The target is an Rrf2 family transcriptional regulator from Bacteroidota. The site combines helices near its N terminus with a helix, loops and a short strand much later in the chain, and the binder is a nanobody.

Target sequence: MLTKTSEYALRSIVYVAMQAAEGKKIGIKEIAKELELPLHFIGKILQDLVRKGIIASIKGPNGGFYLSRPASEITIMEVVRVIDGVEAFKRCGLGLKHCSDTHPCPLHHDFKKYRDGLATLFSTKTIRDLVQDIQNGHAFIRNRPETAAMSFMISPDIDKLPDENF

Starting nanobody: QVQLVETGGGLVQPGGSLRLSCTASGFSFSIYMMHWVRQAPGKGLEWLSGIYPNGGNTFYADSVKGRFTISRDNAKNTLYLQMNSLQPDDTAVYFCAKPRSLFSPSSSFYWGQGTQVTVSS

Predicted starting complex, target first:
């Protein structure tokens, strides 16, 4: 399964990719606001992604973050490898340190099948696939509209729009 | 600065129609799901409809399904609500709403000043 750090990295990259379709480079403050996370948490994630060549940054008034390669060339697995390494896809289902094909635990063969299926999925899905699925209404990375409607009816958040120059 | 401006409200007789517009600025309109909500006098907020970023899938509350149609024009940064067969119970202030973020599962939204719709004979 994905760590929280890998989840935030993927969300950051998806946001940057969606804004790149609009011709925009995105600053750290906007990414932090979008992910609803402190600047220093996002800063460390973004620095790792830059260091590993997933995204790039440019300083200055027209600067910000952007994908270093086309979204269609960046797989989910590549992002996970950069952030967490691939050991999550090699770990034993019982947490045994030396569980392997040559030293199987009782769950090894069944868990390996499930884990290998996830690894295959992550190696074939790209950032462009995620962006397209969100834009076309085939997937969510947040609650469905029906869930939002229920929250609105039960416990609405009525925060006023942030507009400093009415 | 996120800004949403609703227009198109007014006074209409029962059975009538209105088309609401919501002009968005200060954010990338085309990447967010958008919603319509309303608040009747003395009542809480009621969610009416939602639409995906590319205009593909649309969703409606049972109370308006078949009578209201949500749409969007991403080139104009504008969200629409076509309201047909209006009834007195549709009298409310209508708001367009933007989710706070793409990723938040929360109910937090930004909305505009609203536009008054009054259905009266």
């Amino acid at each position: 399964m994905l760590t929280k750090t890998s989840e935030y990295a993927l969300r950051s990259i998806v946001y940057v990719a969606m804004q790149a379709a609009e011709g925009k480079k995105i600053g750290i403050k906007e990414i932090a606001k979008e992910l609803e996370l402190p600047l220093h948490f996002i800063g460390k994630i973004l620095q790792d992604l830059v260091r590993k060549g997933i995204i790039a940054s440019i300083k200055g008034p027209n600067g910000g973050f952007y994908l270093s390669r086309p979204a269609s060339e960046i797989t989910i697995m590549e992002v996970v490898r950069v952030i967490d390494g691939v050991e999550a896809f090699k770990r034993c289902g019982l947490g045994l340190k030396h569980c392997s094909d040559t030293h199987p635990c009782p769950l090894h063969h069944d868990f390996k099948k499930y884990r290998d299926g996830l690894a295959t999925l992550f190696s074939t899905k790209t950032i462009r696939d995620l962006v397209q699925d969100i834009q076309n209404g085939h997937a969510f990375i947040r609650n469905r509209p029906e869930t939002a409607a229920m929250s609105f009816m039960i416990s609405p958040d009525i925060d006023k729009l942030p507009d400093e120059n009415f | 600065q996120v800004q949403l401006v609703e227009t198109g409200g007014g006074l209409v007789q029962p059975g009538g129609s209105l088309r609401l517009s919501c002009t968005a600025s200060g954010f990338s309109f085309s990447i967010y799901m958008m919603h319509w909500v309303r608040q009747a006098p003395g009542k809480g907020l009621e969610w009416l409809s939602g639409i995906y970023p590319n205009g593909g899938n649309t969703f409606y509350a049972d109370s308006v399904k078949g009578r209201f149609t949500i749409s969007r024009d991403n080139a104009k940064n504008t969200l629409y609500l076509q309201m047909n067969s209006l009834q007195p119970d549709d009298t409310a202030v209508y708001f367009c709403a933007k989710p706070r973020s793409l990723f938040s599962p929360s109910s937090s939204f930004y909305w505009g000043q609203g536009t008054q719709v009054t259905v009266s004979s």

Every verdict on binding here comes from a prediction about the interface, and the structures too are computed rather than measured. Residues are numbered sequentially along each chain, not by an antibody scheme. Mutations are always in the nanobody, and each mutant is built on and compared with the best design so far, called the template.

## An aspartate in CDR3

What happens when L102D exchanges a leucine for an acid?

Result: The mutation is predicted to be deleterious. Binder L102 rests against target Y15, and its backbone hydrogen-bonds to target E34. The mutant cannot be placed reliably, plausibly because aspartate removes a hydrophobic contact and brings negative charge near a glutamate.

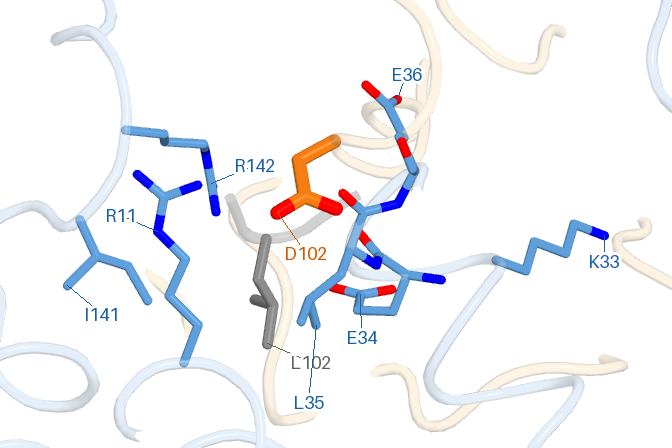
L102D laid onto the template's pose, with the old side chain gray, the new one orange and target residues, including E34, L35 and E36, blue. Only one of the repeated predictions is pictured each time, with dashes for its possible hydrogen bonds; the text goes by what most predictions agree on, which may be fewer bonds.

## Three changes along CDR3

How does S101N/F109Y/Y110R fare?

Result: The combination is predicted to be neutral, and the template stays. Binder N101 keeps serine's contacts with target E34 and adds a hydrogen bond to target E36. Binder Y109 retains target F152 but loses A148, while binder R110 trades packing on target L161 for a bond to the backbone of target P162. Gains and losses may cancel.

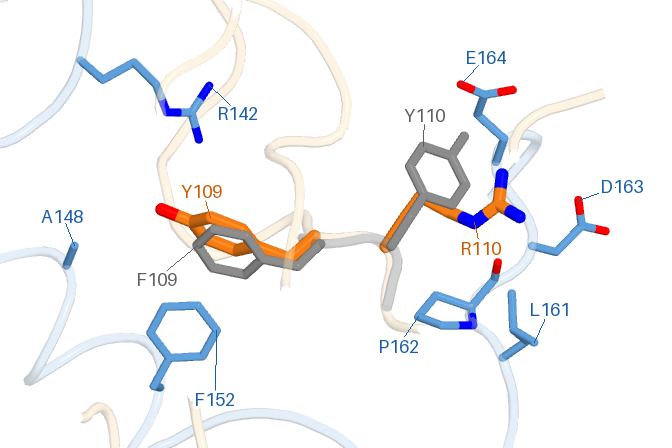
Y110R and F109Y with target A148, F152, L161 and P162.

## A methyl group in CDR1

What does S28T do?

Result: By the model, this mutant is more likely to bind, and it becomes the template. Threonine keeps serine's hydrogen bonds to target Q19 and K24 and adds packing against Q19 and E22. As the pose shifts, binder I31 also reaches target Q19, though binder Y110 leaves target L161. The likely advantage is extra contact without giving up the hydroxyl.

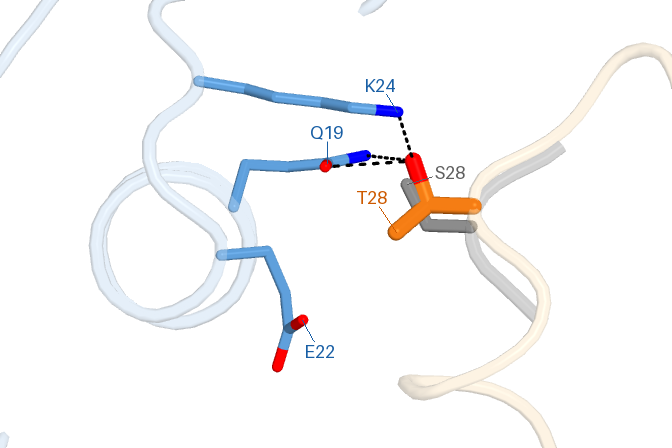
S28T with target Q19, E22 and K24.

## The ring at 103

What follows from F103E in CDR3?

Result: The predicted effect is strongly deleterious. Binder F103 lies among target R11, V14, Y15, E34, L35 and I141, and with glutamate no dependable pose emerges. An acid could in principle pair with the arginine, but probably cannot replace a ring in such hydrophobic surroundings.

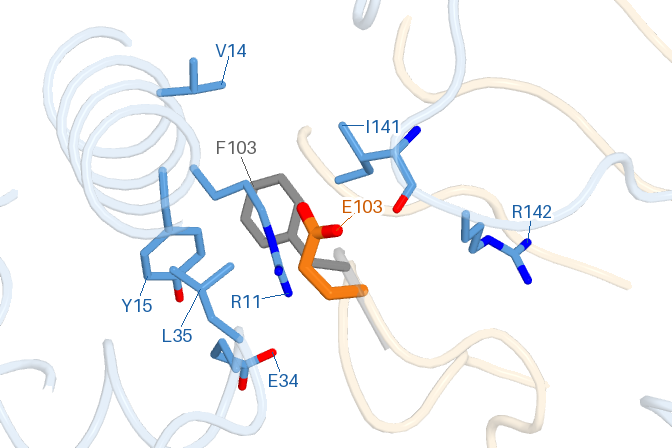
F103E with target R11, V14, Y15, L35 and I141.

## Two loops at once

How does N54S/G56N/L102I, spanning CDR2 and CDR3, compare?

Result: It is predicted to be beneficial, and all three mutations enter the template. Binder S54 gives up asparagine's packing but keeps hydrogen bonds to target Q135 and N136, and adds a backbone-to-backbone bond with Q135. Binder N56 bonds to target N136, where glycine made no steady contact. Binder I102 still holds target Y15 and E34, though the bond to target R142 goes. The pose shifts, and no single mutation can be credited.

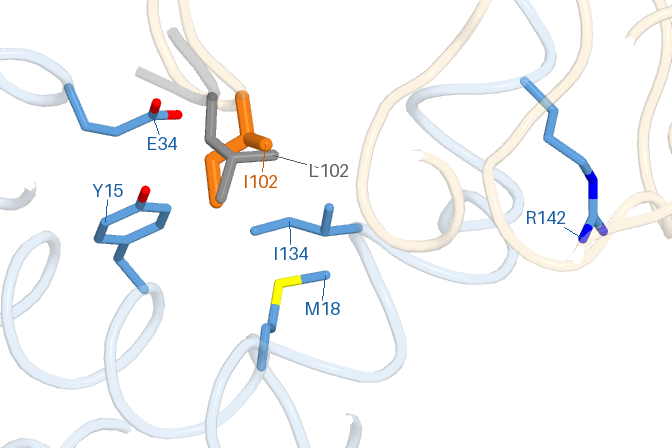
L102I with target Y15, M18, E34 and I134.

## Aromatics in CDR3

What about S101N/I102Y/S108W?

Result: The model makes this mutant far less likely to bind and finds no convincing pose. In the template, binder S101 bonds to target E34, binder I102 meets target Y15, and binder S108 only grazes target P162. Since S101N appeared in a neutral combination, suspicion falls on the bulky rings, but neither is tested alone.

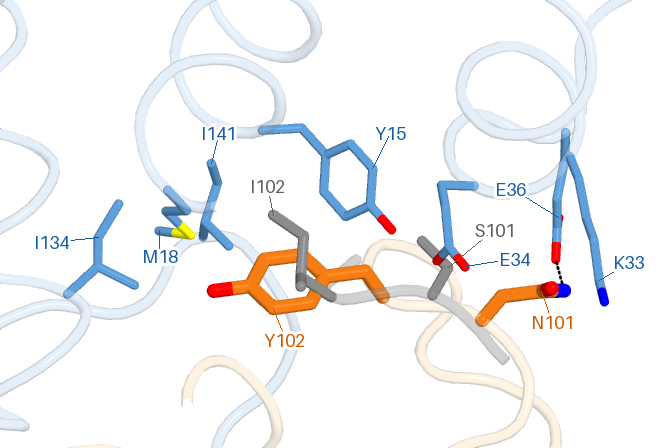
I102Y and S101N with target Y15, M18, E34 and E36.

## Tyrosine at 28

T28Y puts a CDR1 hydroxyl on a ring; does that matter?

Result: This mutation is predicted to be strongly deleterious. Binder T28 fits against target Q19, E22 and K24, whereas the mutant has no trustworthy placement. Tyrosine's hydroxyl sits much farther from the backbone, probably too far to make the same hydrogen bonds.

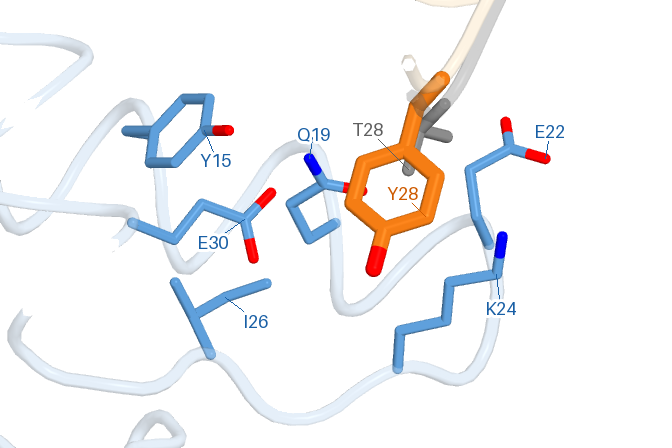
T28Y with target Q19, E22 and K24.

## A valine in each loop

What is the effect of T28V/Y52V/I102V?

Result: Binding becomes less likely, by the model. Binder V28 packs against target Q19, E22 and K24 but makes no hydrogen bonds to them. Binder V52 keeps target N136 and G137, and binder V102 keeps its contacts and adds target M18. The missing hydroxyl at 28 is a reasonable suspect, although three mutations and a shifted pose leave the cause open.

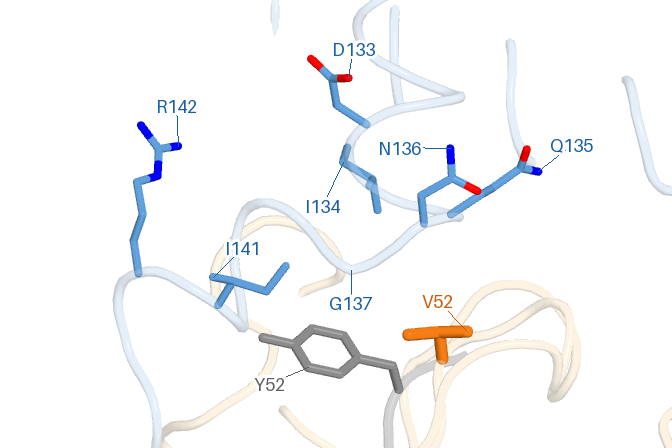
Y52V with target Q135, N136 and G137.

## A proline and two serines

Where does P53M/S104Y/S107N, in CDR2 and CDR3, land?

Result: Together these are predicted to be strongly deleterious. Binder M53 keeps target I134 but loses Q135, binder Y104 merely brushes target R11, and binder N107 gains a backbone bond to target S155. In the shifted pose, binder S54 loses its hydrogen bonds to target Q135 and N136. Proline's rigidity may be what holds CDR2 in position for them.

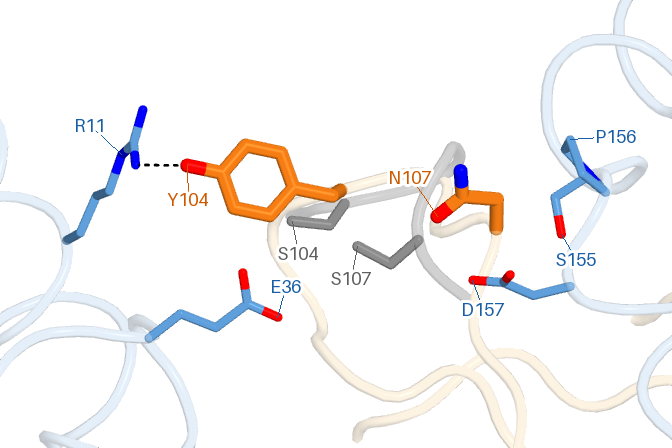
S107N and S104Y with target R11, E36 and S155.

## Aspartate at 101

How does CDR3 respond to S101D?

Result: The mutant is far less likely to bind, by the model. Binder S101 hydrogen-bonds to both backbone and side chain of target E34, and the aspartate version has no reliable pose. Repulsion between neighbouring acids is a natural explanation.

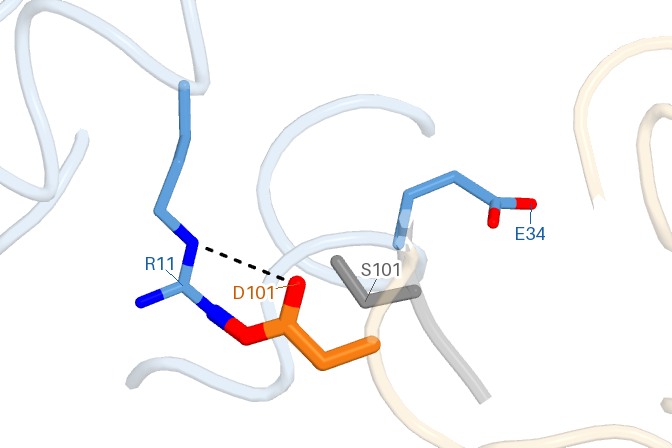
S101D with target R11 and E34.

## Three hydroxyl groups

What happens when T28L/Y52F/S101I makes each CDR more hydrophobic?

Result: A strongly deleterious effect is predicted, with no credible pose. Binder T28 and S101 lose the hydroxyls that serve target Q19, K24 and E34. Binder Y52 only packs against target N136 and G137, which phenylalanine could presumably do too, so the other mutations seem likelier causes.

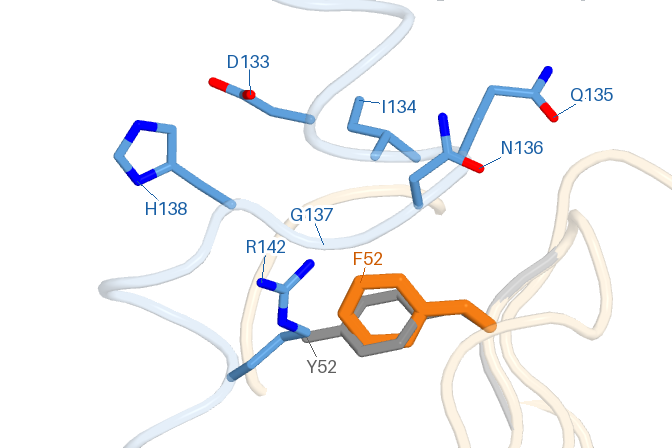
Y52F laid onto the template's pose, with target N136, G137 and H138.

## Glutamate at 101

Does the longer acid of S101E behave differently?

Result: It too is predicted to be strongly deleterious. Serine's bonds to target E34 again give way to an uncertain placement. With target E36 also nearby, extra length probably offers no escape from like charge.

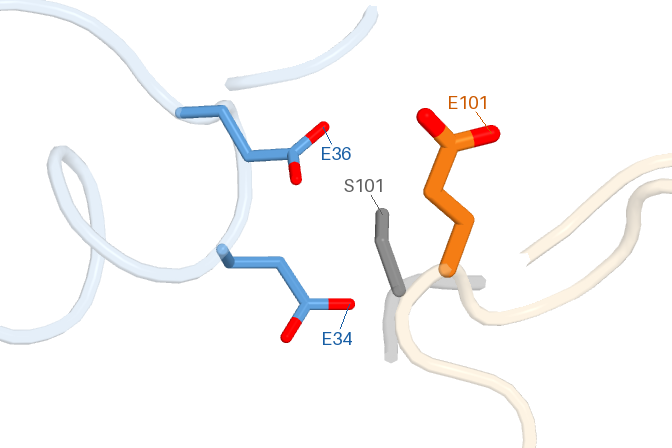
S101E laid onto the template's pose, with target E34 and E36.

## Tyrosine at 31

What does I31Y do in CDR1?

Result: By the model, binding is far less likely. Binder I31 nestles against Y15, M18 and Q19 on a target helix, and the mutant cannot be positioned with confidence. This surface may have room for a compact branched side chain but not a long ring.

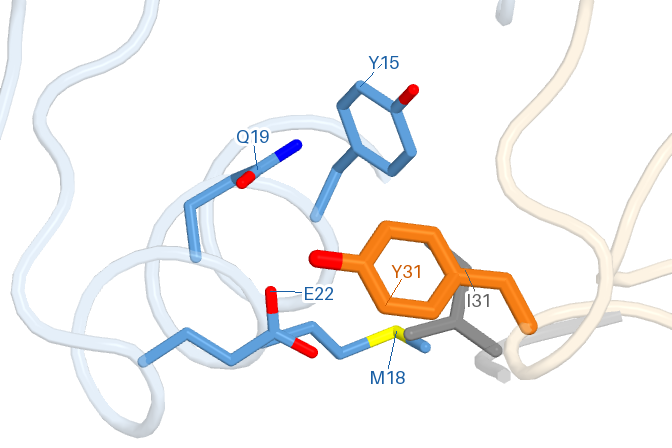
I31Y with target Y15, M18, Q19 and E22.

## The charge at 100

How does R100M, in CDR3, compare with the template?

Result: It is predicted to be deleterious. Binder R100 forms a salt bridge with target E36 and packs against target F166, while methionine only skims target E34 and E36. The shifted pose gains packing elsewhere, apparently too little to repay the lost charge pair.

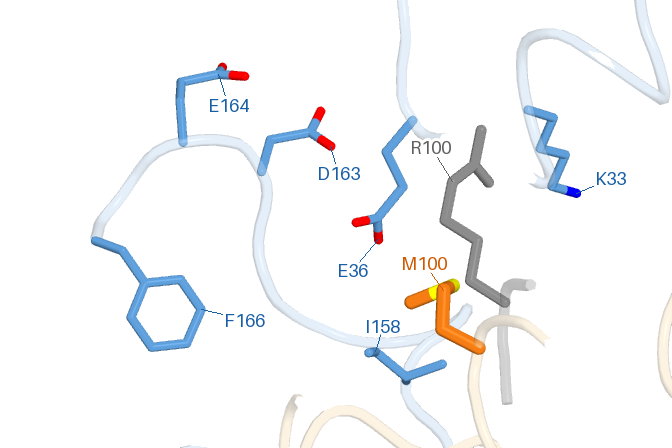
R100M with target K33, E36 and F166.

## Moving an arginine

What if Y32M/R100V/S101R alters CDR1 and moves the CDR3 arginine along by one?

Result: The model rates this mutant far less likely to bind, and its pose is unresolved. Binder Y32 and S101 hydrogen-bond to target E34 in the template, and binder R100 pairs with target E36. A positive charge nearby seems insufficient to replace that arrangement.

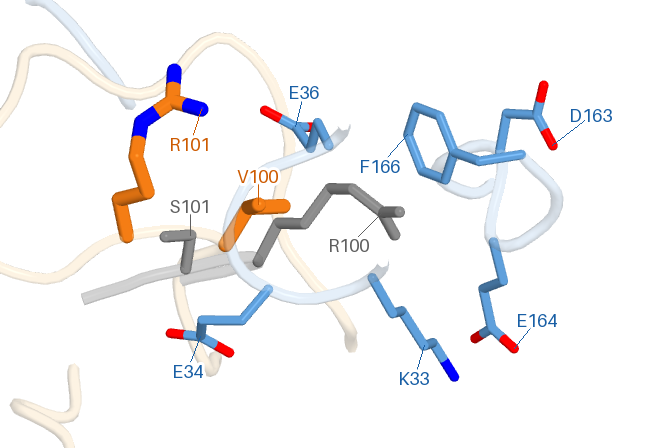
S101R and R100V laid onto the template's pose, with target E34, E36 and F166.

## Serine at 52

What comes of Y52S, which removes a CDR2 ring?

Result: The mutation is predicted to be beneficial and joins the template. Serine still touches target N136 but not G137. The pose shifts, bringing binder M33 and H35 onto target F140 and binder T28 against target K24, while binder S101 loses its bond to the backbone of target E34. The small polar residue may let the nanobody settle better; valine here was tried only alongside other mutations.

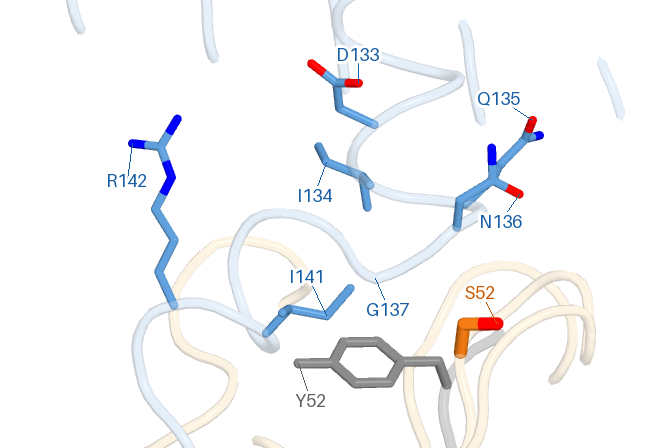
Y52S with target Q135, N136 and G137.

## Positions 54, 105 and 106

How does S54E/P105A/S106I, across CDR2 and CDR3, turn out?

Result: The prediction is strongly deleterious, and no dependable pose remains. In the template, binder S54 bonds to target Q135 and N136, binder P105 rests on target F140, and binder S106 hardly reaches target A148. Disturbed hydrogen bonds or a loosened CDR3 could each be responsible.

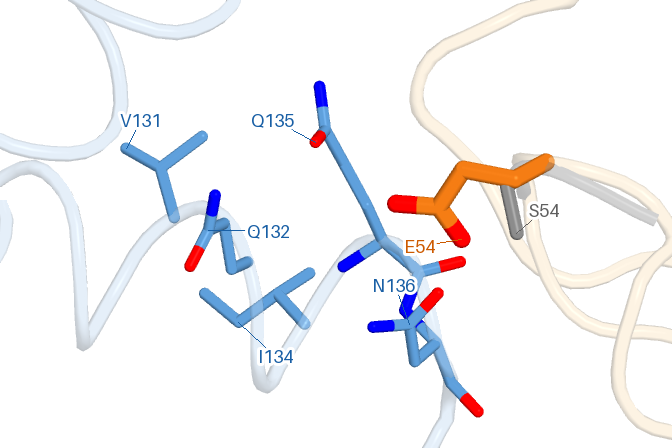
S54E laid onto the template's pose, with target I134, Q135 and N136.

## Glycine at 107

Does S107G in CDR3 make a difference?

Result: It is predicted to be neutral, so the template is kept. The pose shifts, but serine and glycine alike only graze target S151, suggesting that this side chain contributes little.

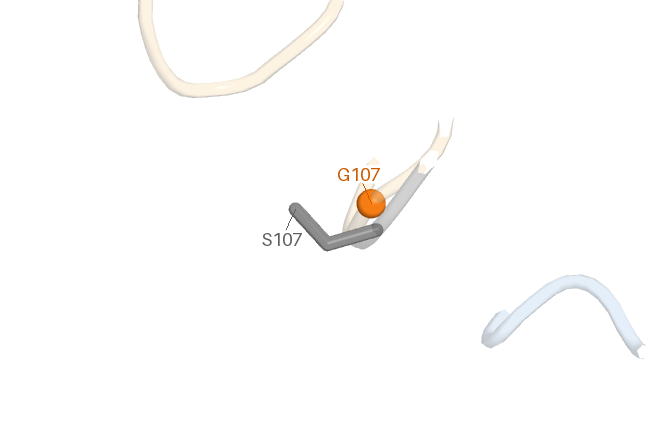
S107G, with no target residue close enough to be drawn.

## What this target wants

The best design carries S28T/Y52S/N54S/G56N/L102I. By the model it is far more likely to bind than the start, although confidence in its interface is moderate.

Its sequence: QVQLVETGGGLVQPGGSLRLSCTASGFTFSIYMMHWVRQAPGKGLEWLSGISPSGNNTFYADSVKGRFTISRDNAKNTLYLQMNSLQPDDTAVYFCAKPRSIFSPSSSFYWGQGTQVTVSS

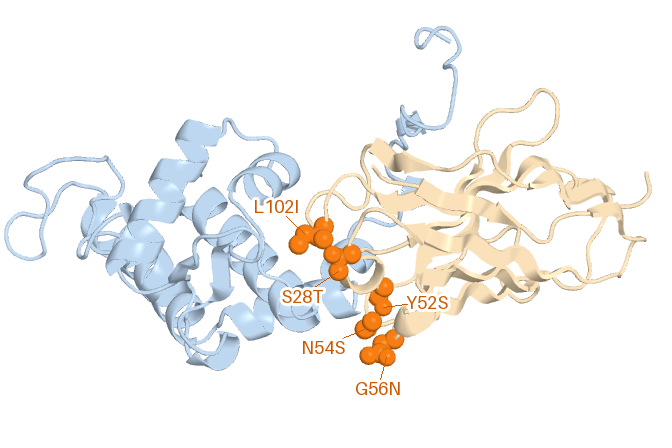
The whole final complex, with the target pale blue, the binder pale orange and side chains that differ from the start as orange spheres.

In CDR1, the predictions favor threonine at 28, which both bonds and packs around target Q19, E22 and K24, and isoleucine over tyrosine at 31, against target Y15 and M18. In CDR2 they favor serine at 52, with binder M33 and H35 reaching target F140, and the combination of binder P53, S54 and N56 along target I134 to N136.

In CDR3 they favor arginine at 100 opposite target E36, an aliphatic residue at 102 against target Y15, and phenylalanine at 103 among target R11, V14, Y15 and I134. The clearest things to avoid are acids at binder positions 101 to 103, near target E34, and tyrosine at binder position 28 or 31.